# Swaps in a minibinder against a bacterial transcriptional regulator

The starting design is a 93-residue helical minibinder, and the model cannot say with confidence how it sits on its target, a transcriptional regulator from the Terrabacteria group. Nothing here has been assayed: all structures and effects on binding are predictions.

Target sequence: MRVHSCGGNAIHEEAVKAAREAMLPPDVFSIVSSFFKVLGDETRIRILWALDVRELCVCDLAGVLGMTKSAVSHQLGTLRRAKLVKSRREGKTVFYSLDDEHVKNMLKAGVEHVHE

Starting binder: SLSRAERLRRLSRIARNLSILFLAAPEESGEEEDEEEAELGRAAERALDRLVDAIDAAEQSGEPTEAEVRRVARAAREAIRRVRRYLARKRHQ

Backbone model:
Amino acid sequence: MRVHSCGGNAIHEEAVKAAREAMLPPDVFSIVSSFFKVLGDETRIRILWALDVRELCVCDLAGVLGMTKSAVSHQLGTLRRAKLVKSRREGKTVFYSLDDEHVKNMLKAGVEHVHE
Amino acid sequence: SLSRAERLRRLSRIARNLSILFLAAPEESGEEEDEEEAELGRAAERALDRLVDAIDAAEQSGEPTEAEVRRVARAAREAIRRVRRYLARKRHQ
């Protein structure tokens, strides 16, 4: 990235060195970028938000979101594989919840940002 | 020299990152005419499902057996192969 108005050969070498030394490996940046793309889906955000309120089964999620059970079940499978949600079985019912606090915190921050 | 539990934790991290990469790939109706890509995507999805199921089974016992860890490792190699093929096809679009 070029520094605007720096005259071409008067870059701020100390700042550039500090930033360069703090860069992550390219594969880490790629995975983080992909992670945000996964979260950038309205249906996924709605599912994750509902699960942040409380643990829910597929039928209850479908009712909350106005979606078919099949569509919700497919999305939950997708989210489980990405470790965004986890499940537990109670009798014959499977309940879903957010996998950890990182997911919750990211959703919260996104909502706060758009309301500021 | 890694314990079975540590090997399982590493495989679980691989599965998560692989799933994220798969999910981040575009799902556009504008690509509906690429039937080979769609089949590669389904194959990758099935491989990921098998991998996650194997991990869940290994974690259910609290201490995984060597056989369980090896099953997860085999599923991981297959999932890597399938997801890489799928993503490579998409890059040629």

Each round changes the template, meaning the best design so far, and is compared with it. Swaps are always in the binder.

## Round 1: N17Y

N17, in helix 1, has no assignable partner in the unsettled starting complex. With tyrosine there, the design ranks worse. Its placement is still uncertain, so contacts offer no explanation.

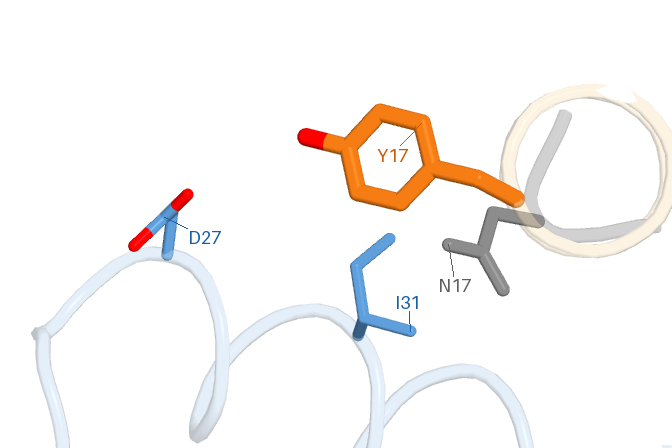
N17Y beside target D27 and I31, with the old side chain gray, the new one orange and target residues blue. Only one of the repeated predictions is pictured each time, with dashes for its possible hydrogen bonds; the text counts only contacts that most of the models share.

## Round 2: N17Q, A24F, D56A

Helix 1 gets a longer amide at N17 and a ring at A24, while helix 2 loses the charge of D56; none has known contacts. Predicted affinity is lower. No clear binding mode emerges, and the swaps' effects cannot be separated.

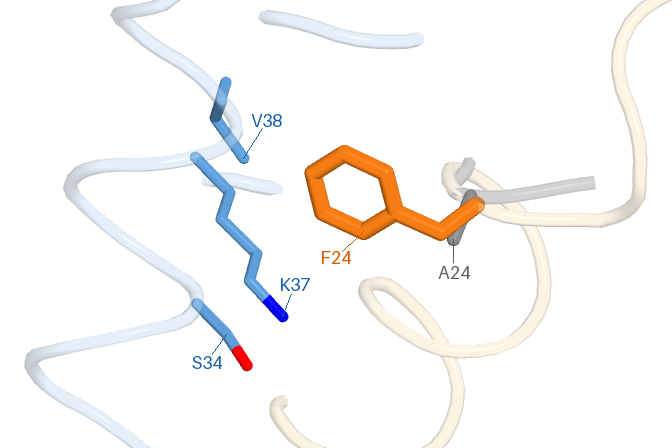
A24F near target S34, K37 and V38, with the old binder overlaid on the new pose.

## Round 3: S12G, A24Y, D53K

S12 loses its side chain and A24 becomes aromatic in helix 1, while D53 reverses charge in helix 2. Their original partners are unknown. The combination ranks worse. It docks ambiguously too, leaving the cause open.

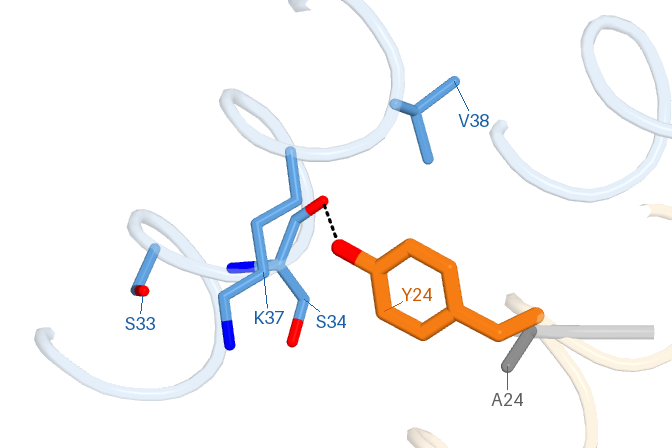
A24Y near target S33, S34, K37 and V38, with the old binder overlaid on the new pose.

## Round 4: L48Y

Tyrosine replaces L48, a helix 2 residue without established contacts. The result is lower predicted affinity. The larger ring may fit poorly, though there is no dependable structure to check.

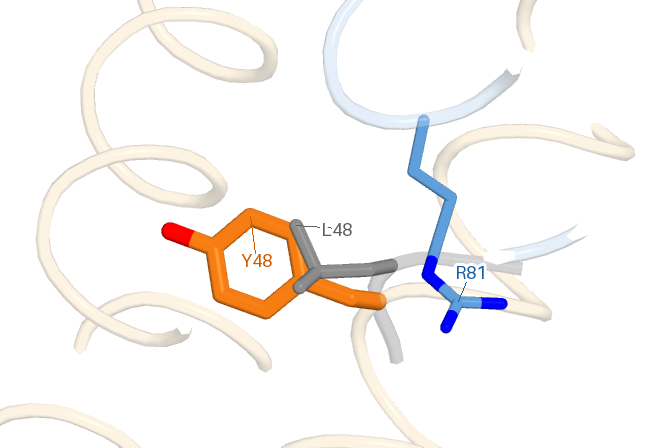
L48Y next to target R81.

## Round 5: R16Q

R16 in helix 1, whose partners are also unresolved, becomes a neutral glutamine. The ranking is essentially unchanged. The binder's position remains doubtful, and the starting design stays the template.

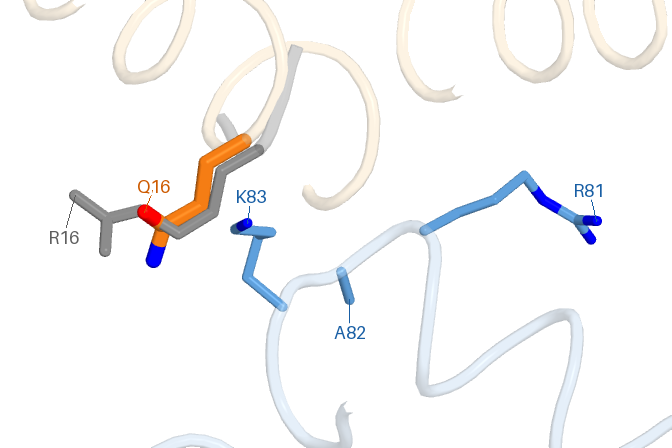
R16Q alongside target R81, A82 and K83.

## Round 6: L23I

L23, in helix 1 and without assignable contacts, becomes its isomer isoleucine. This ranks better and becomes the template. The binder now has a credible pose, with I23 resting against target V38 and T78. Isoleucine branches closer to the backbone than leucine, which may suit the shape of those short, methyl-bearing side chains.

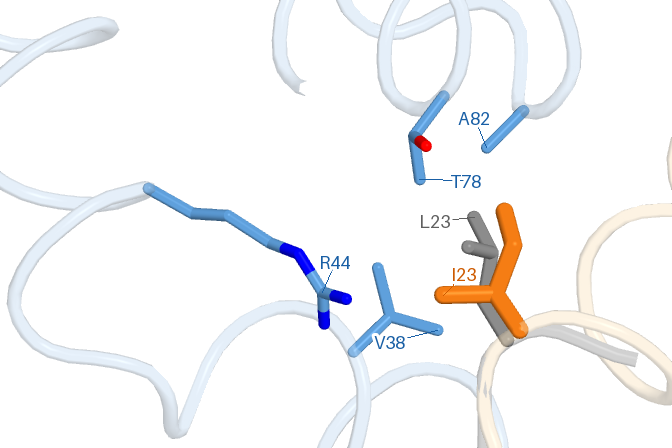
L23I among target V38, R44, T78 and A82.

## Round 7: E27D

E27 in helix 1 just grazes target R44, and aspartate shortens it by one carbon. Predicted affinity holds about level, so the template stays. D27 has no persistent partner, suggesting that the glancing contact contributes little.

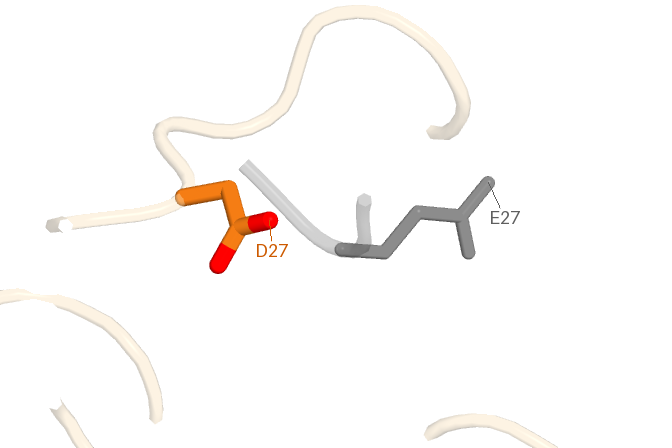
E27D with the old binder overlaid on the new pose and no target residue near enough to draw.

## Round 8: E28H, E45K, D56A

Loop residue E28 has no regular target contact. In helix 2, E45 lies against target R81 and forms a salt bridge with it, while D56 pairs with target R80. Replacing all three acids is predicted to destabilize the complex. The pose becomes uncertain. Lost salt bridges and a lysine facing an arginine are plausible causes, but no swap is isolated.

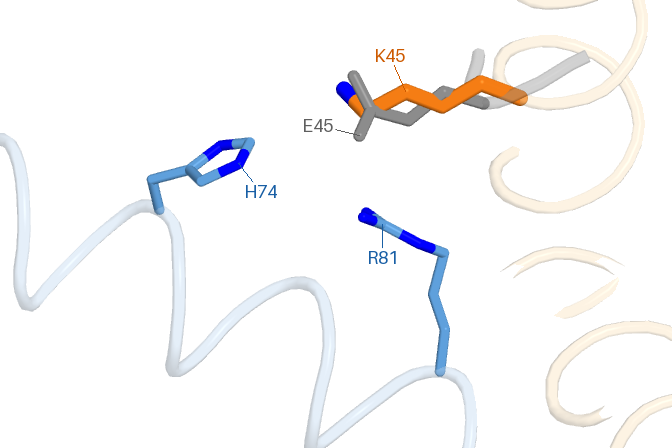
E45K near target H74 and R81.

## Round 9: I23E, D49W, V52W

I23, which touches target V38 and T78, becomes an acid. Tryptophans replace two helix 2 residues: D49, salt-bridged to target R81, and V52, which leans on the same arginine. This design ranks far worse. It cannot be placed reliably. Burying a charge is costly, and two large rings could crowd the arginine; either or both may be responsible.

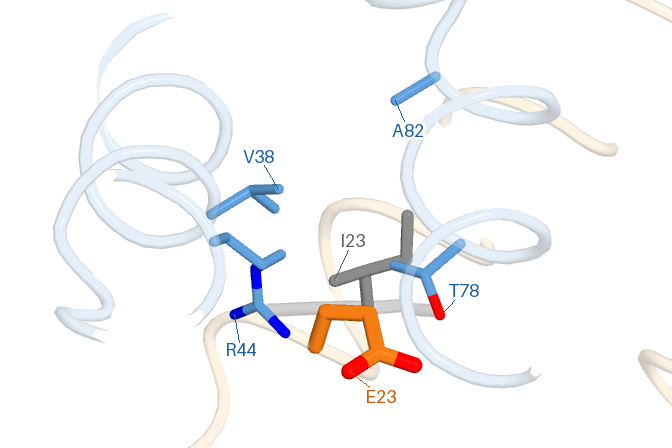
I23E among target V38, R44, T78 and A82.

## Round 10: L51V

L51 in helix 2 makes no sustained contact with the target and is trimmed to valine. Predicted affinity is higher, and the swap joins L23I in the template. V51 does not engage the target either, so contacts do not explain the gain. A change in how the binder's helices pack is one possibility.

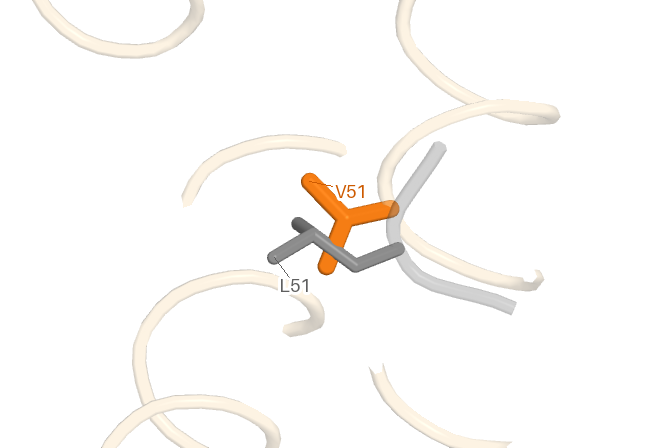
L51V, with no target residue near enough to draw.

## Round 11: I20F

I20 in helix 1 sits against target S34 and F35. With phenylalanine in its place, the design ranks about the same, and the swap is not kept. F20 retains both partners and adds target A82. Elsewhere, binder S19 gains packing with target A82, and binder D49 with target R81. More contact does not by itself raise predicted affinity.

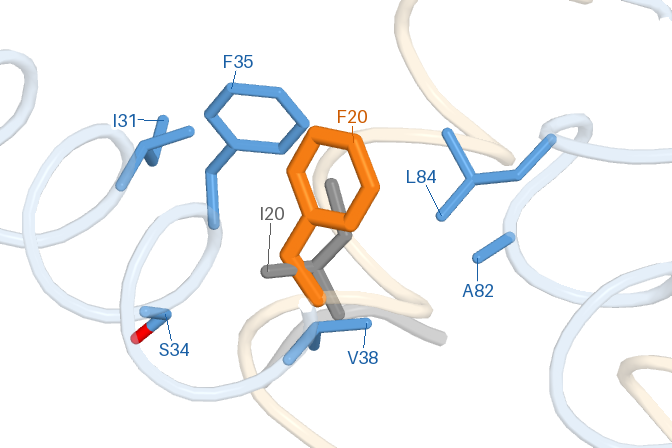
I20F among target I31, S34, F35, V38, A82 and L84.

## Round 12: S19G

S19 in helix 1 touches target R81 and hydrogen-bonds to its backbone. Removing the side chain is predicted to stabilize the complex, and S19G enters the template.

G19 only brushes target R81 and A82. Binder I23 now reaches target A82, and binder D49 settles against target R81, while binder V52 loses its contact with that arginine. Glycine may let the helix seat more snugly, outweighing the lost hydrogen bond.

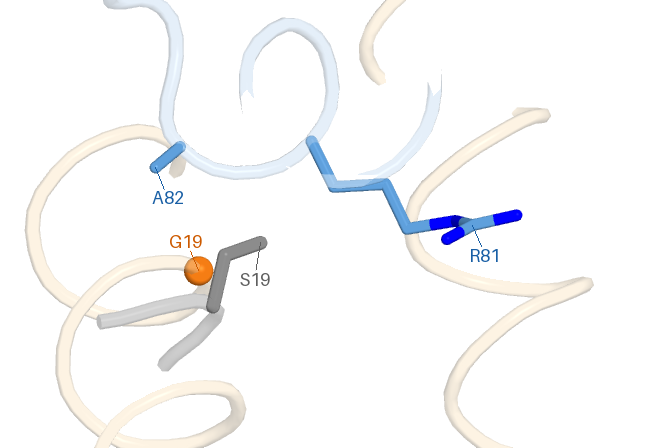
S19G beside target R81 and A82.

## Round 13: E27D

In the current template, E27 forms a salt bridge with target R44. Shortening it leaves predicted affinity much as it was, and glutamate stays. D27 holds no lasting contact, so even the full bridge seems to be worth little, perhaps because water competes for both charges.

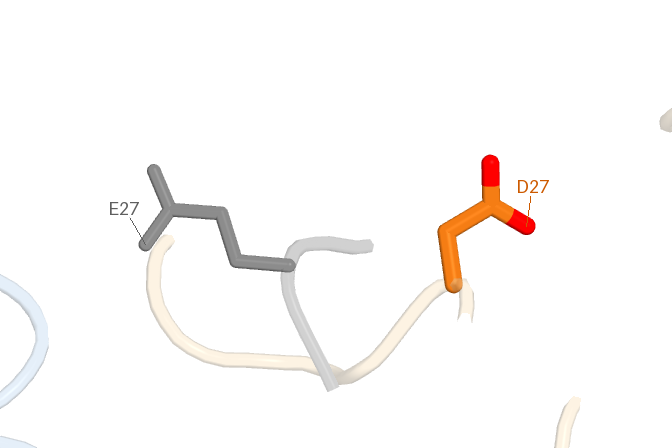
E27D, with the old binder superposed on the new pose and no target residue within drawing range.

## Round 14: I20F

I20, still against target S34 and F35, becomes phenylalanine again, now next to G19. The ranking hardly moves, and the template is unchanged. The ring keeps those partners and extends to target A82 and L84. The contacts do not reveal why this wider reach brings no gain.

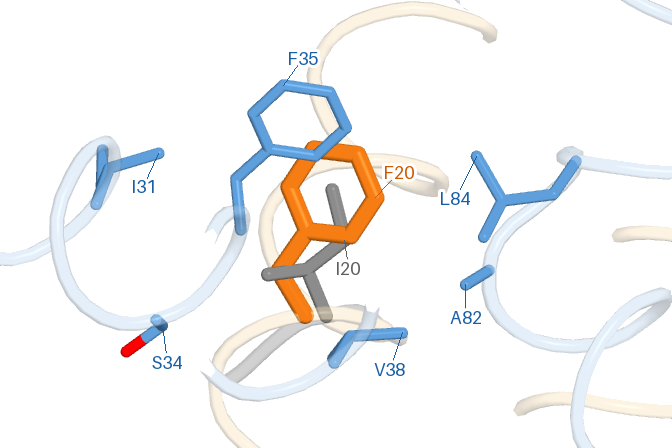
I20F with target I31, S34, F35, V38, A82 and L84 around it.

## Round 15: L48Y

L48 in helix 2 now lies against target R81. With tyrosine there, predicted affinity is far lower. The model no longer finds a trustworthy pose. Leucine probably fits along the nonpolar stem of the arginine, where a rigid, hydroxyl-tipped ring may be too large. That reading also fits round 4.

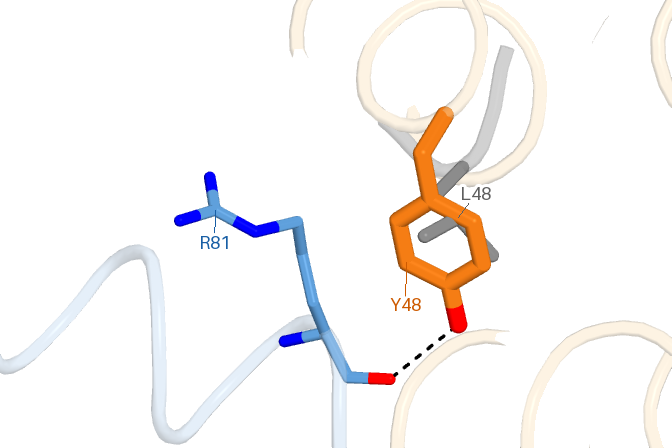
L48Y beside target R81.

## Round 16: I20F, P26K, S61G

I20, touching target S34 and F35, is swapped together with P26 in helix 1 and S61 in a loop, neither of which has a stable target partner. The design ranks better and becomes the template.

F20 meets target S34, F35, A82 and L84, while K26 and G61 stay off the interface. Removing a proline may regularize the helix, and glycine may relax the loop. I20F alone is neutral, so the gain appears to need at least one of the other swaps, but none can be credited individually.

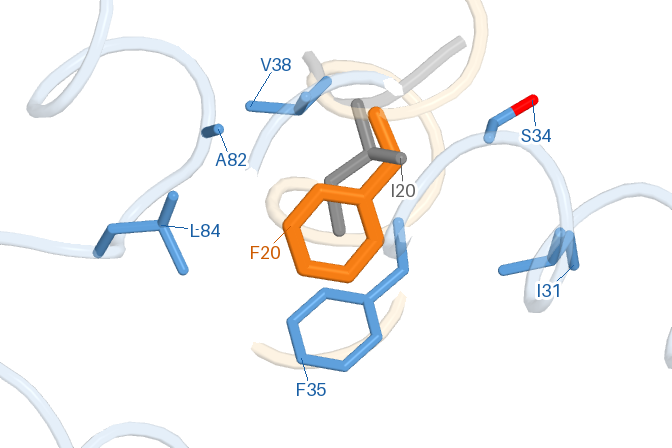
I20F amid target I31, S34, F35, V38, A82 and L84.

## The final design

The round 16 design is the best overall, carrying S19G, I20F, L23I, P26K, L51V and S61G. It ranks far better than the start, and its interface is predicted with confidence.

Final binder: SLSRAERLRRLSRIARNLGFLFIAAKEESGEEEDEEEAELGRAAERALDRVVDAIDAAEQGGEPTEAEVRRVARAAREAIRRVRRYLARKRHQ

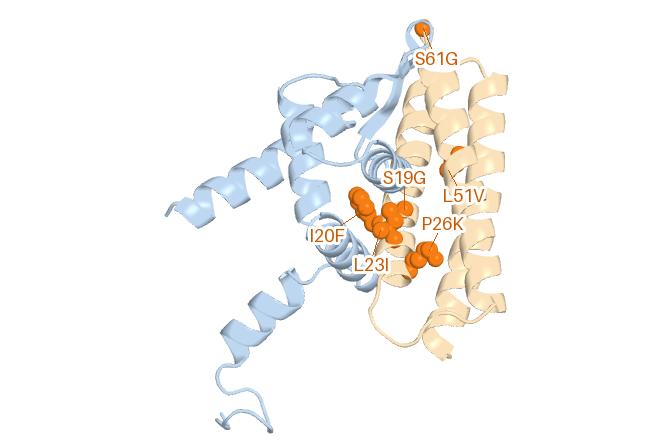
The whole final complex, with the target pale blue, the binder pale orange and side chains that differ from the start as orange spheres.

## What this target wants from a binder

The predictions favor a mostly nonpolar face on binder helix 1. The clearest preference is for isoleucine over leucine at 23, against target V38, T78 and A82. Glycine is favored over serine at 19, and position 20 accepts isoleucine or phenylalanine over target S34 and F35. Binder N17 and L21 cover target I31, and binder A24 meets target S34 and K37. Binder R16 touches target K83, while the salt bridge from binder E27 to target R44 appears dispensable.

On helix 2, the favored design combines acids and aliphatic side chains around the target's arginines. Binder D49 pairs with target R81, which binder E45 and L48 also flank. Binder D53 and D56 pair with target R80, with binder V52 alongside, and binder I55 rests on target K83. Away from the interface, valine is favored over leucine at 51.

The predictions argue against tyrosine at 17 and especially at 48. With less certainty, because these swaps come only in groups, they also disfavor an acid at 23, aromatics at 24, tryptophans at 49 and 52, and removing or reversing the negative charges of helix 2.